The target is a DUF4274 domain-containing protein from Alphaproteobacteria.

Target sequence: MEEDYQKLRGGWADGDREREHALHLLFLAWMHWADPSSVTGMTDDPEAAELWNAIFDHFGGEESADTEFLYVAAIMATVTPWGFGGEEKYWVAAAERMETRAVCLDPGGFAPGTFEGRGDYGEYFAHQSRRRAEALSNEKGGA

Starting minibinder sequence: SNKVKVFPWLFLRIYKSYEENNPELSEEEIRRKTVEDTREYQKEKMGYSDEEAEEALEILKKVFF

The predicted pose of the binder on its target:
Amino acid sequence: MEEDYQKLRGGWADGDREREHALHLLFLAWMHWADPSSVTGMTDDPEAAELWNAIFDHFGGEESADTEFLYVAAIMATVTPWGFGGEEKYWVAAAERMETRAVCLDPGGFAPGTFEGRGDYGEYFAHQSRRRAEALSNEKGGA
Amino acid sequence: SNKVKVFPWLFLRIYKSYEENNPELSEEEIRRKTVEDTREYQKEKMGYSDEEAEEALEILKKVFF
């Protein structure tokens, strides 16, 4: 994780705004406070939360039309609502709004394989996307 | 309320390890073993209280299961 984080962070600082790079960097920034360094192998970065928020704003925040971004941001905010700055209660509510918006934009959920071959980012969200698809199927008719 | 790390990456890695190395285990058994191993890490390596570990595990179950 550390090598990929430093490469993508350097690219972002140099103006790289490629969507795939930004999504992976968002995830790796989040890992600085989601898991301990003994698990991730990443060194502490006191600016990781600021970077996450800069990427979040780049995507358009909660008002984004990017369904995948909303989905992954909602999960990150659900897991660690205290980690983004500001009020924890705000991020708990924002996570729910982003998840609701993602469902509204794409009621069928992600196609199989959407997260395949996308490194650690894809491995993490591939599992959760399977559970979301199962949950939406069980709530059939609720959309 | 607490700034407790939830360990989503550790949880996923443990789950994938059981899934890949134990094809005979049911989904329910994999889930149980993953929760147990994650709890042990939280309590023994990170010094979590029972309450902290259970709070983190409830979030993980909600997100992954």

All structures and binding effects described here are computed predictions, not measurements.

The first variant makes two binder mutations, Val6→Leu and Phe7→Trp, and ranks far below the starting design. Both original loop residues form backbone hydrogen bonds with target Ala34, while Val6 rests against target Val79 and Phe7 against target Asp35 and Pro36. The variant cannot be placed reliably on the target, so crowding by the larger side chains is only a possible explanation.

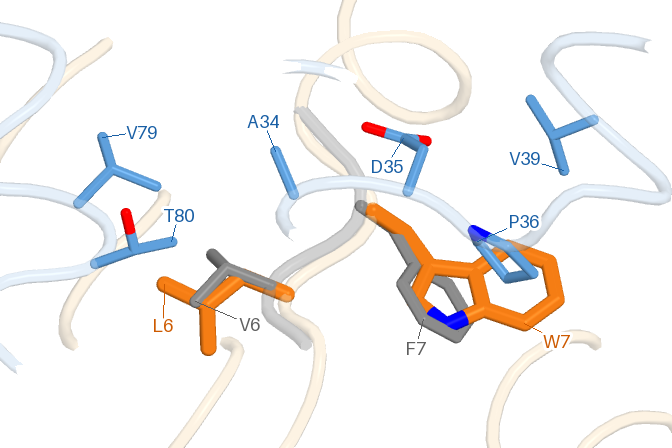
Val6→Leu and Phe7→Trp near target Ala34, Pro36 and Val79, with old side chains gray, new ones orange and target residues blue. These views use one predicted model apiece and draw its polar contacts as dashes; the discussion ignores those that don't recur across predictions.

Combining Lys3→Ile with Lys5→Gln increases predicted affinity, and this variant becomes the current lead. Ile3 keeps the contact with target Trp82, whose ring may suit a nonpolar neighbor. Gln5 retains a hydrogen bond to the target backbone at Asp35 but loses the one at His32. Binder Val4, Val6 and Ile59 also gain contacts with Trp82, though neither mutation can be credited alone.

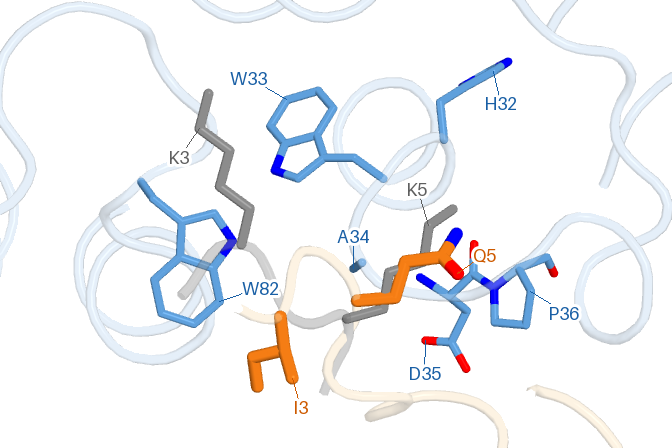
Lys3→Ile and Lys5→Gln with target His32, Asp35 and Trp82.

Leu10→Lys, in the binder's first helix, scores below the current lead. Lysine preserves the backbone hydrogen bond to target Asp35 and the contact with target Val39, but binder Gln5 and Val6 lose their hydrogen bonds to the target backbone. A charge beside nonpolar Val39 may unsettle the neighboring loop.

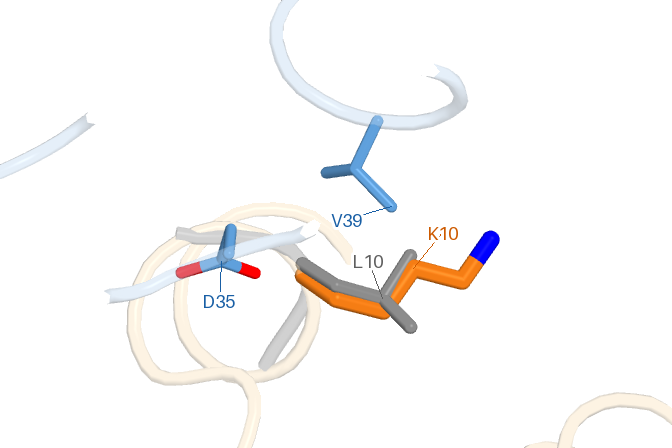
Leu10→Lys beside target Asp35 and Val39.

A variant with Ile3→Lys and Phe7→Leu ranks lower. Leu7 keeps the backbone bond to target Ala34, and Lys3 still meets target Trp82, but binder Val4 and Val6 lose their contacts with that tryptophan. Part of the earlier gain appears to be undone.

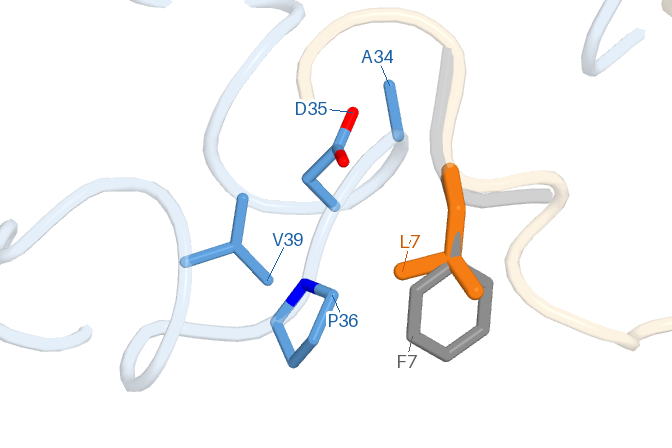
Phe7→Leu near target Ala34, Asp35 and Pro36.

With Val6→Lys alone, predicted affinity decreases sharply. Valine nestles against target Val79, Thr80 and Trp82, whereas lysine keeps only Val79 among these. The backbone bond to target Ala34 survives, which suggests that the compact, nonpolar side chain itself matters here.

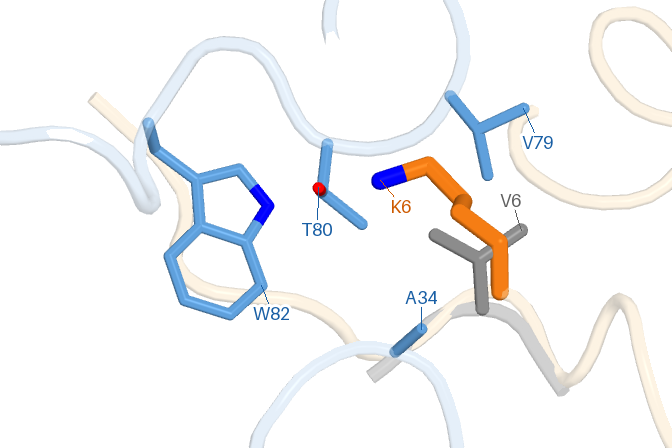
Val6→Lys with target Ala34, Val79, Thr80 and Trp82.

Ile3→Val together with Met46→Gln ranks worse. The shorter Val3 only grazes target Trp82. In the binder's second helix, Gln46 still lies against target Pro36 but offers it a more polar partner than methionine does. Either change could weaken nonpolar packing.

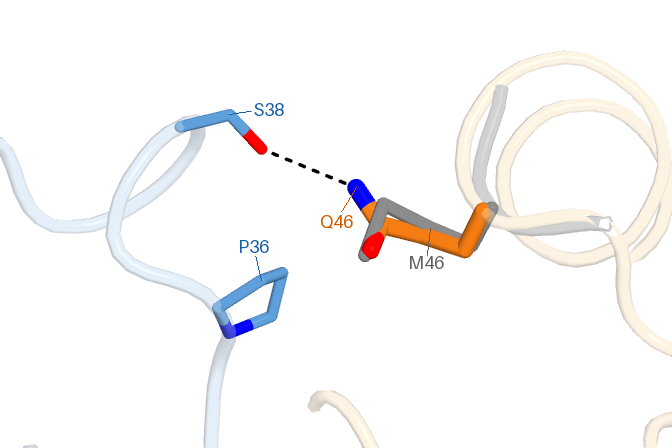
Met46→Gln near target Pro36 and Ser38.

The pair Phe7→Tyr and Leu12→Ala scores below the current lead. Tyr7 makes the same contacts as phenylalanine. In the first helix, Leu12 spans target Tyr124 and His127, while alanine reaches only Tyr124, and binder Phe64 also stops packing against His127. Thinner coverage of this target helix is a plausible cause, although the tyrosine may contribute.

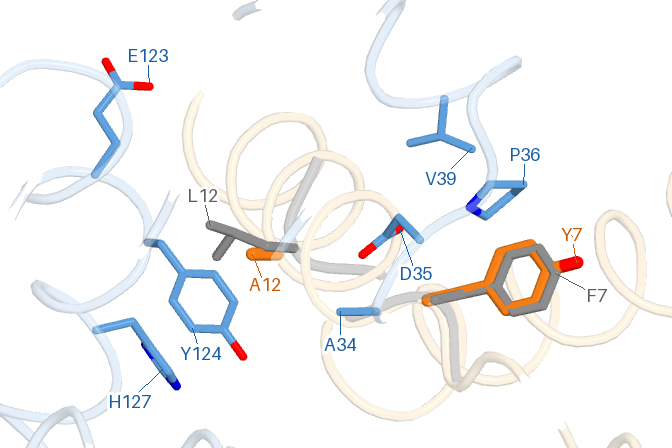
Phe7→Tyr and Leu12→Ala with target Pro36, Tyr124 and His127.

When Leu10→Phe is paired with Tyr41→Phe, predicted affinity decreases. Both positions still touch target Val39, but removing the hydroxyl at position 41 removes a hydrogen bond to target Ser38. Binder Lys16 also loses its salt bridge to target Glu123. These losses cannot be separated from the effect of added bulk at position 10.

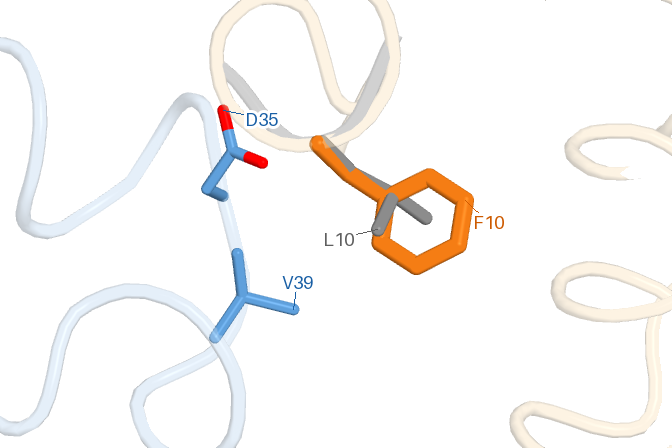
Leu10→Phe beside target Asp35 and Val39.

A variant carrying Ile3→Leu and Phe64→Tyr ranks far lower. Leu3 stays against target Trp82. In the third helix, Tyr64 keeps target His127 and Gln128 but loses both the packing with target Tyr124 and a backbone hydrogen bond to target Arg131. The added hydroxyl may be hard to accommodate where the phenyl ring sits.

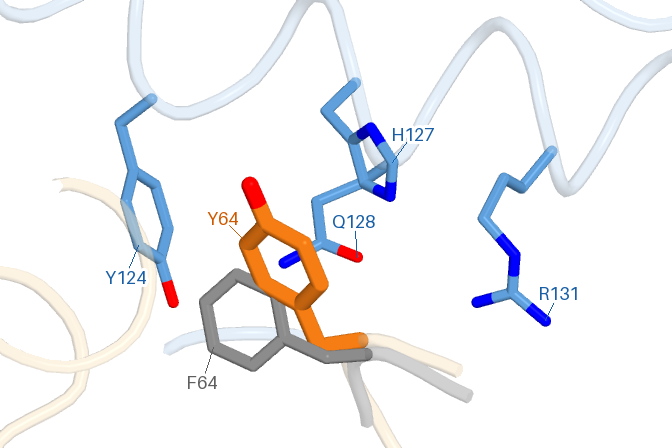
Phe64→Tyr among target Tyr124, His127, Gln128 and Arg131.

Ile59→Leu, also in the third helix, scores about level with the current lead and is not kept. Both isomers contact target Val79 and Trp82, so this position seems to tolerate a change in nonpolar shape.

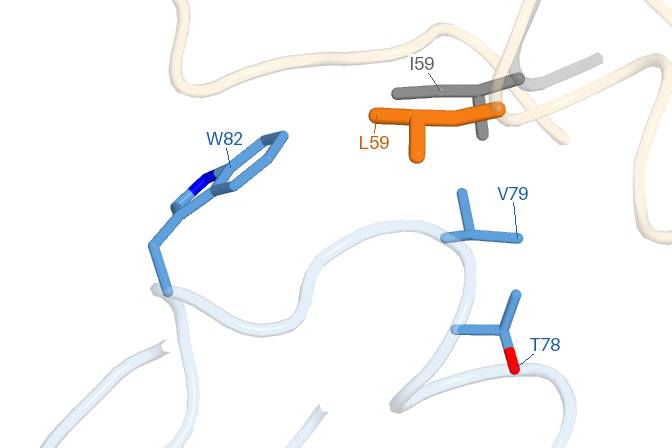
Ile59→Leu near target Thr78, Val79 and Trp82.

The loop mutation Val4→Phe ranks higher and joins the current lead. Position 4 keeps its backbone hydrogen bond to target Trp82 and now packs against that residue too, while binder Ile3 shifts from Trp82 to target Trp33. As the only mutation, it accounts for the gain, probably because a phenyl ring offers tryptophan a broad nonpolar surface.

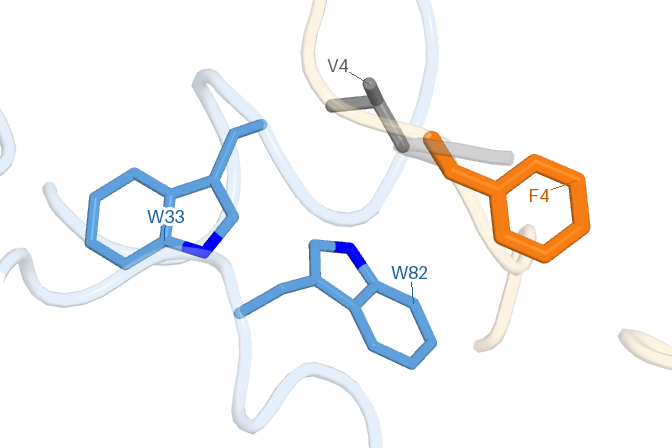
Val4→Phe with target Trp33 and Trp82.

Adding Asn2→Arg and Gln5→Lys to this lead decreases predicted affinity. Asn2 has no stable target contact, and arginine only brushes target Trp82. Lys5 hydrogen-bonds to the target backbone at His32 instead of Asp35, and binder Ile3 loses target Trp33. Lysine also gains some packing, so the contacts do not clearly explain the decline.

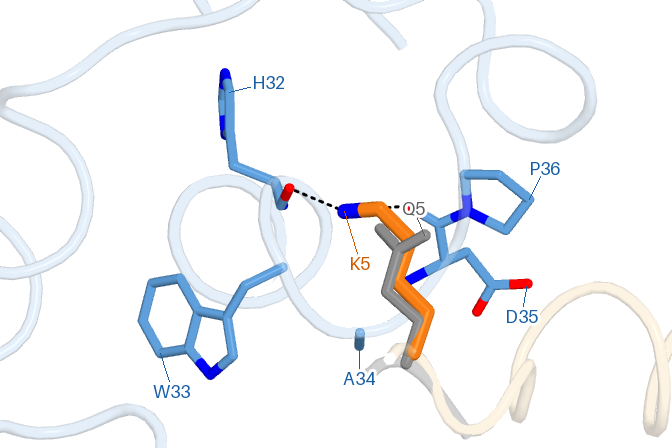
Gln5→Lys near target His32, Ala34, Asp35 and Pro36.

Val6→Ile with Tyr15→Arg scores far below the current lead. Ile6 loses the contact with target Thr80. In the first helix, Arg15 hydrogen-bonds to target His127, but the tyrosine's bond to target Arg131 is gone, as is the salt bridge from binder Arg13 to target Glu123. Extra bulk at position 6 or positive charge near Arg131 could be responsible.

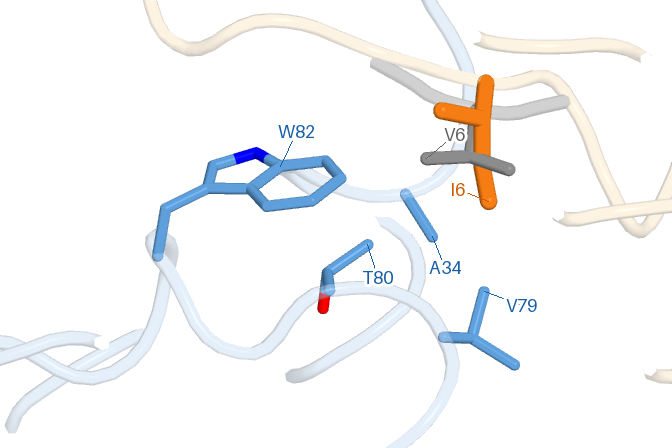
Val6→Ile with target Val79, Thr80 and Trp82.

The combination of Phe7→Leu and Tyr15→Phe ranks worse. Leu7 retains target Ala34 and Pro36, and Phe15 still leans on target His127. Without a hydroxyl, however, Phe15 cannot bond to target Arg131, and binder Val6 loses target Thr80. Either loss may contribute.

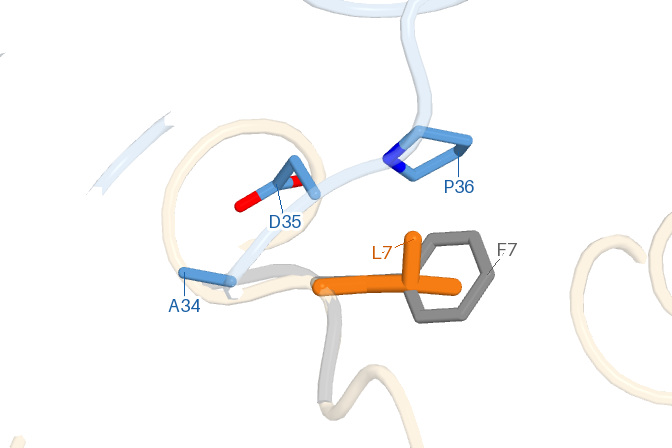
Phe7→Leu beside target Ala34, Asp35 and Pro36.

With Ile3→Asp and Phe7→Leu, predicted affinity decreases steeply. Leu7 again keeps its anchoring contacts, but position 3 leaves target Trp33 and Gly83 for Trp82, and binder Phe4 loses both its hydrogen bond and its packing there. The other Leu7 variants fall less far, which suggests that a carboxylate is poorly suited to this aromatic patch.

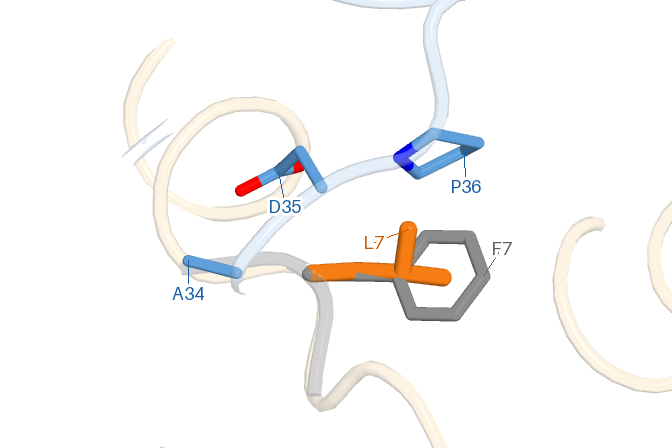
Phe7→Leu with target Ala34, Asp35 and Pro36.

A variant with Val6→Leu and Leu12→Gln ranks far worse. It alters both the valine beside target Val79, Thr80 and Trp82 and the leucine lying across target Glu123, Tyr124 and His127. As with the earlier Leu6 variant, no dependable binding geometry emerges, so there are no new contacts to interpret.

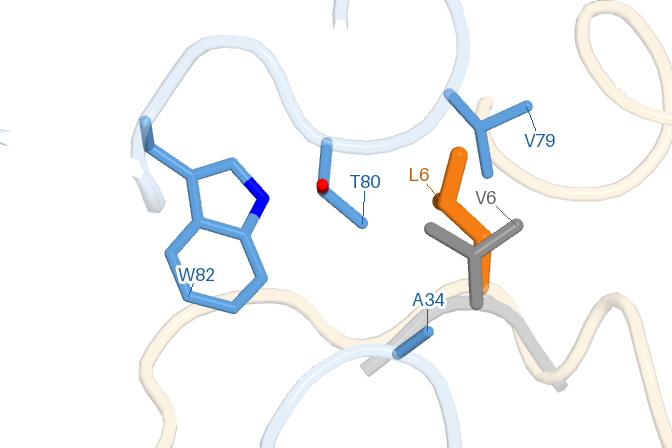
Val6→Leu near target Ala34, Val79, Thr80 and Trp82.

Gln5→Met plus Tyr41→Asn scores above the current lead, and both are kept. Met5 gives up the hydrogen bond to target Asp35 and lies along the target from Trp33 to Pro36. Asn41 loses the tyrosine's contacts with target Ser38 and Val39, but binder Lys45 now meets Val39, and binder Ile3 returns to target Trp82. Methionine's broader packing may outweigh the lost bonds, although neither mutation is tested alone.

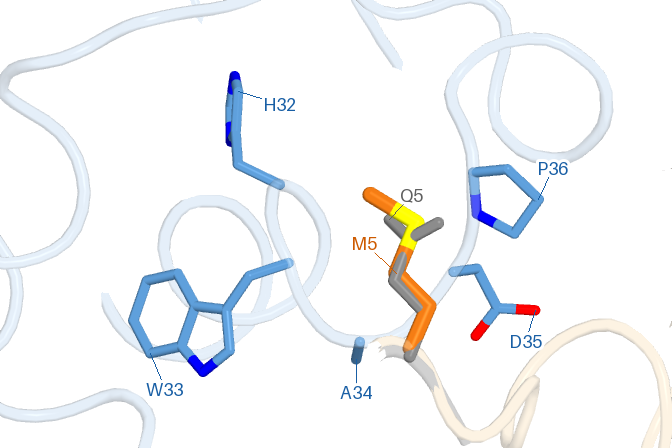
Gln5→Met alongside target Trp33, Ala34, Asp35 and Pro36.

This variant is the best overall, ranking far above the starting design with a confidently predicted interface. Relative to the start, it carries Lys3→Ile, Val4→Phe, Lys5→Met and Tyr41→Asn.

Final sequence: SNIFMVFPWLFLRIYKSYEENNPELSEEEIRRKTVEDTRENQKEKMGYSDEEAEEALEILKKVFF

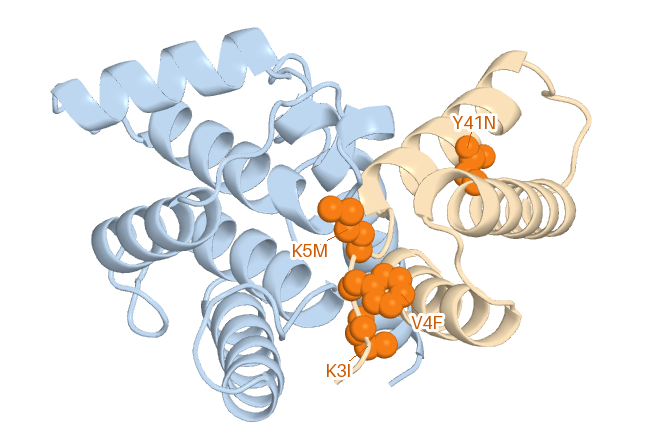
The final complex, with the target pale blue, the binder pale orange and side chains that differ from the start shown as orange spheres.

Against this target, the predictions favor a nonpolar binder loop with Ile3, Phe4 and Met5 near target Trp82 and the stretch from Trp33 to Pro36, although Phe4 is not among the final model's steady contacts. The backbone of binder residues 6 and 7 bonds to target Ala34, and that of residues 9 and 10 to target Asp35. Binder Pro8 and Trp9 pack extensively but are never varied. Compact valine is favored at position 6, since every variant replacing it ranks far lower, though only lysine is tested alone.

The predictions also favor keeping binder Phe7 against target Pro36, Leu10 against target Val39, and Leu12, Tyr15 and Phe64 along the target helix bearing Tyr124 and His127, mostly on the evidence of paired mutations. Binder position 59 accepts isoleucine or leucine, and Tyr41 is dispensable alongside Met5. They disfavor charge at binder positions 3, 6 and 10, extra bulk at 6, a smaller or polar residue at 12, and an added hydroxyl at 64.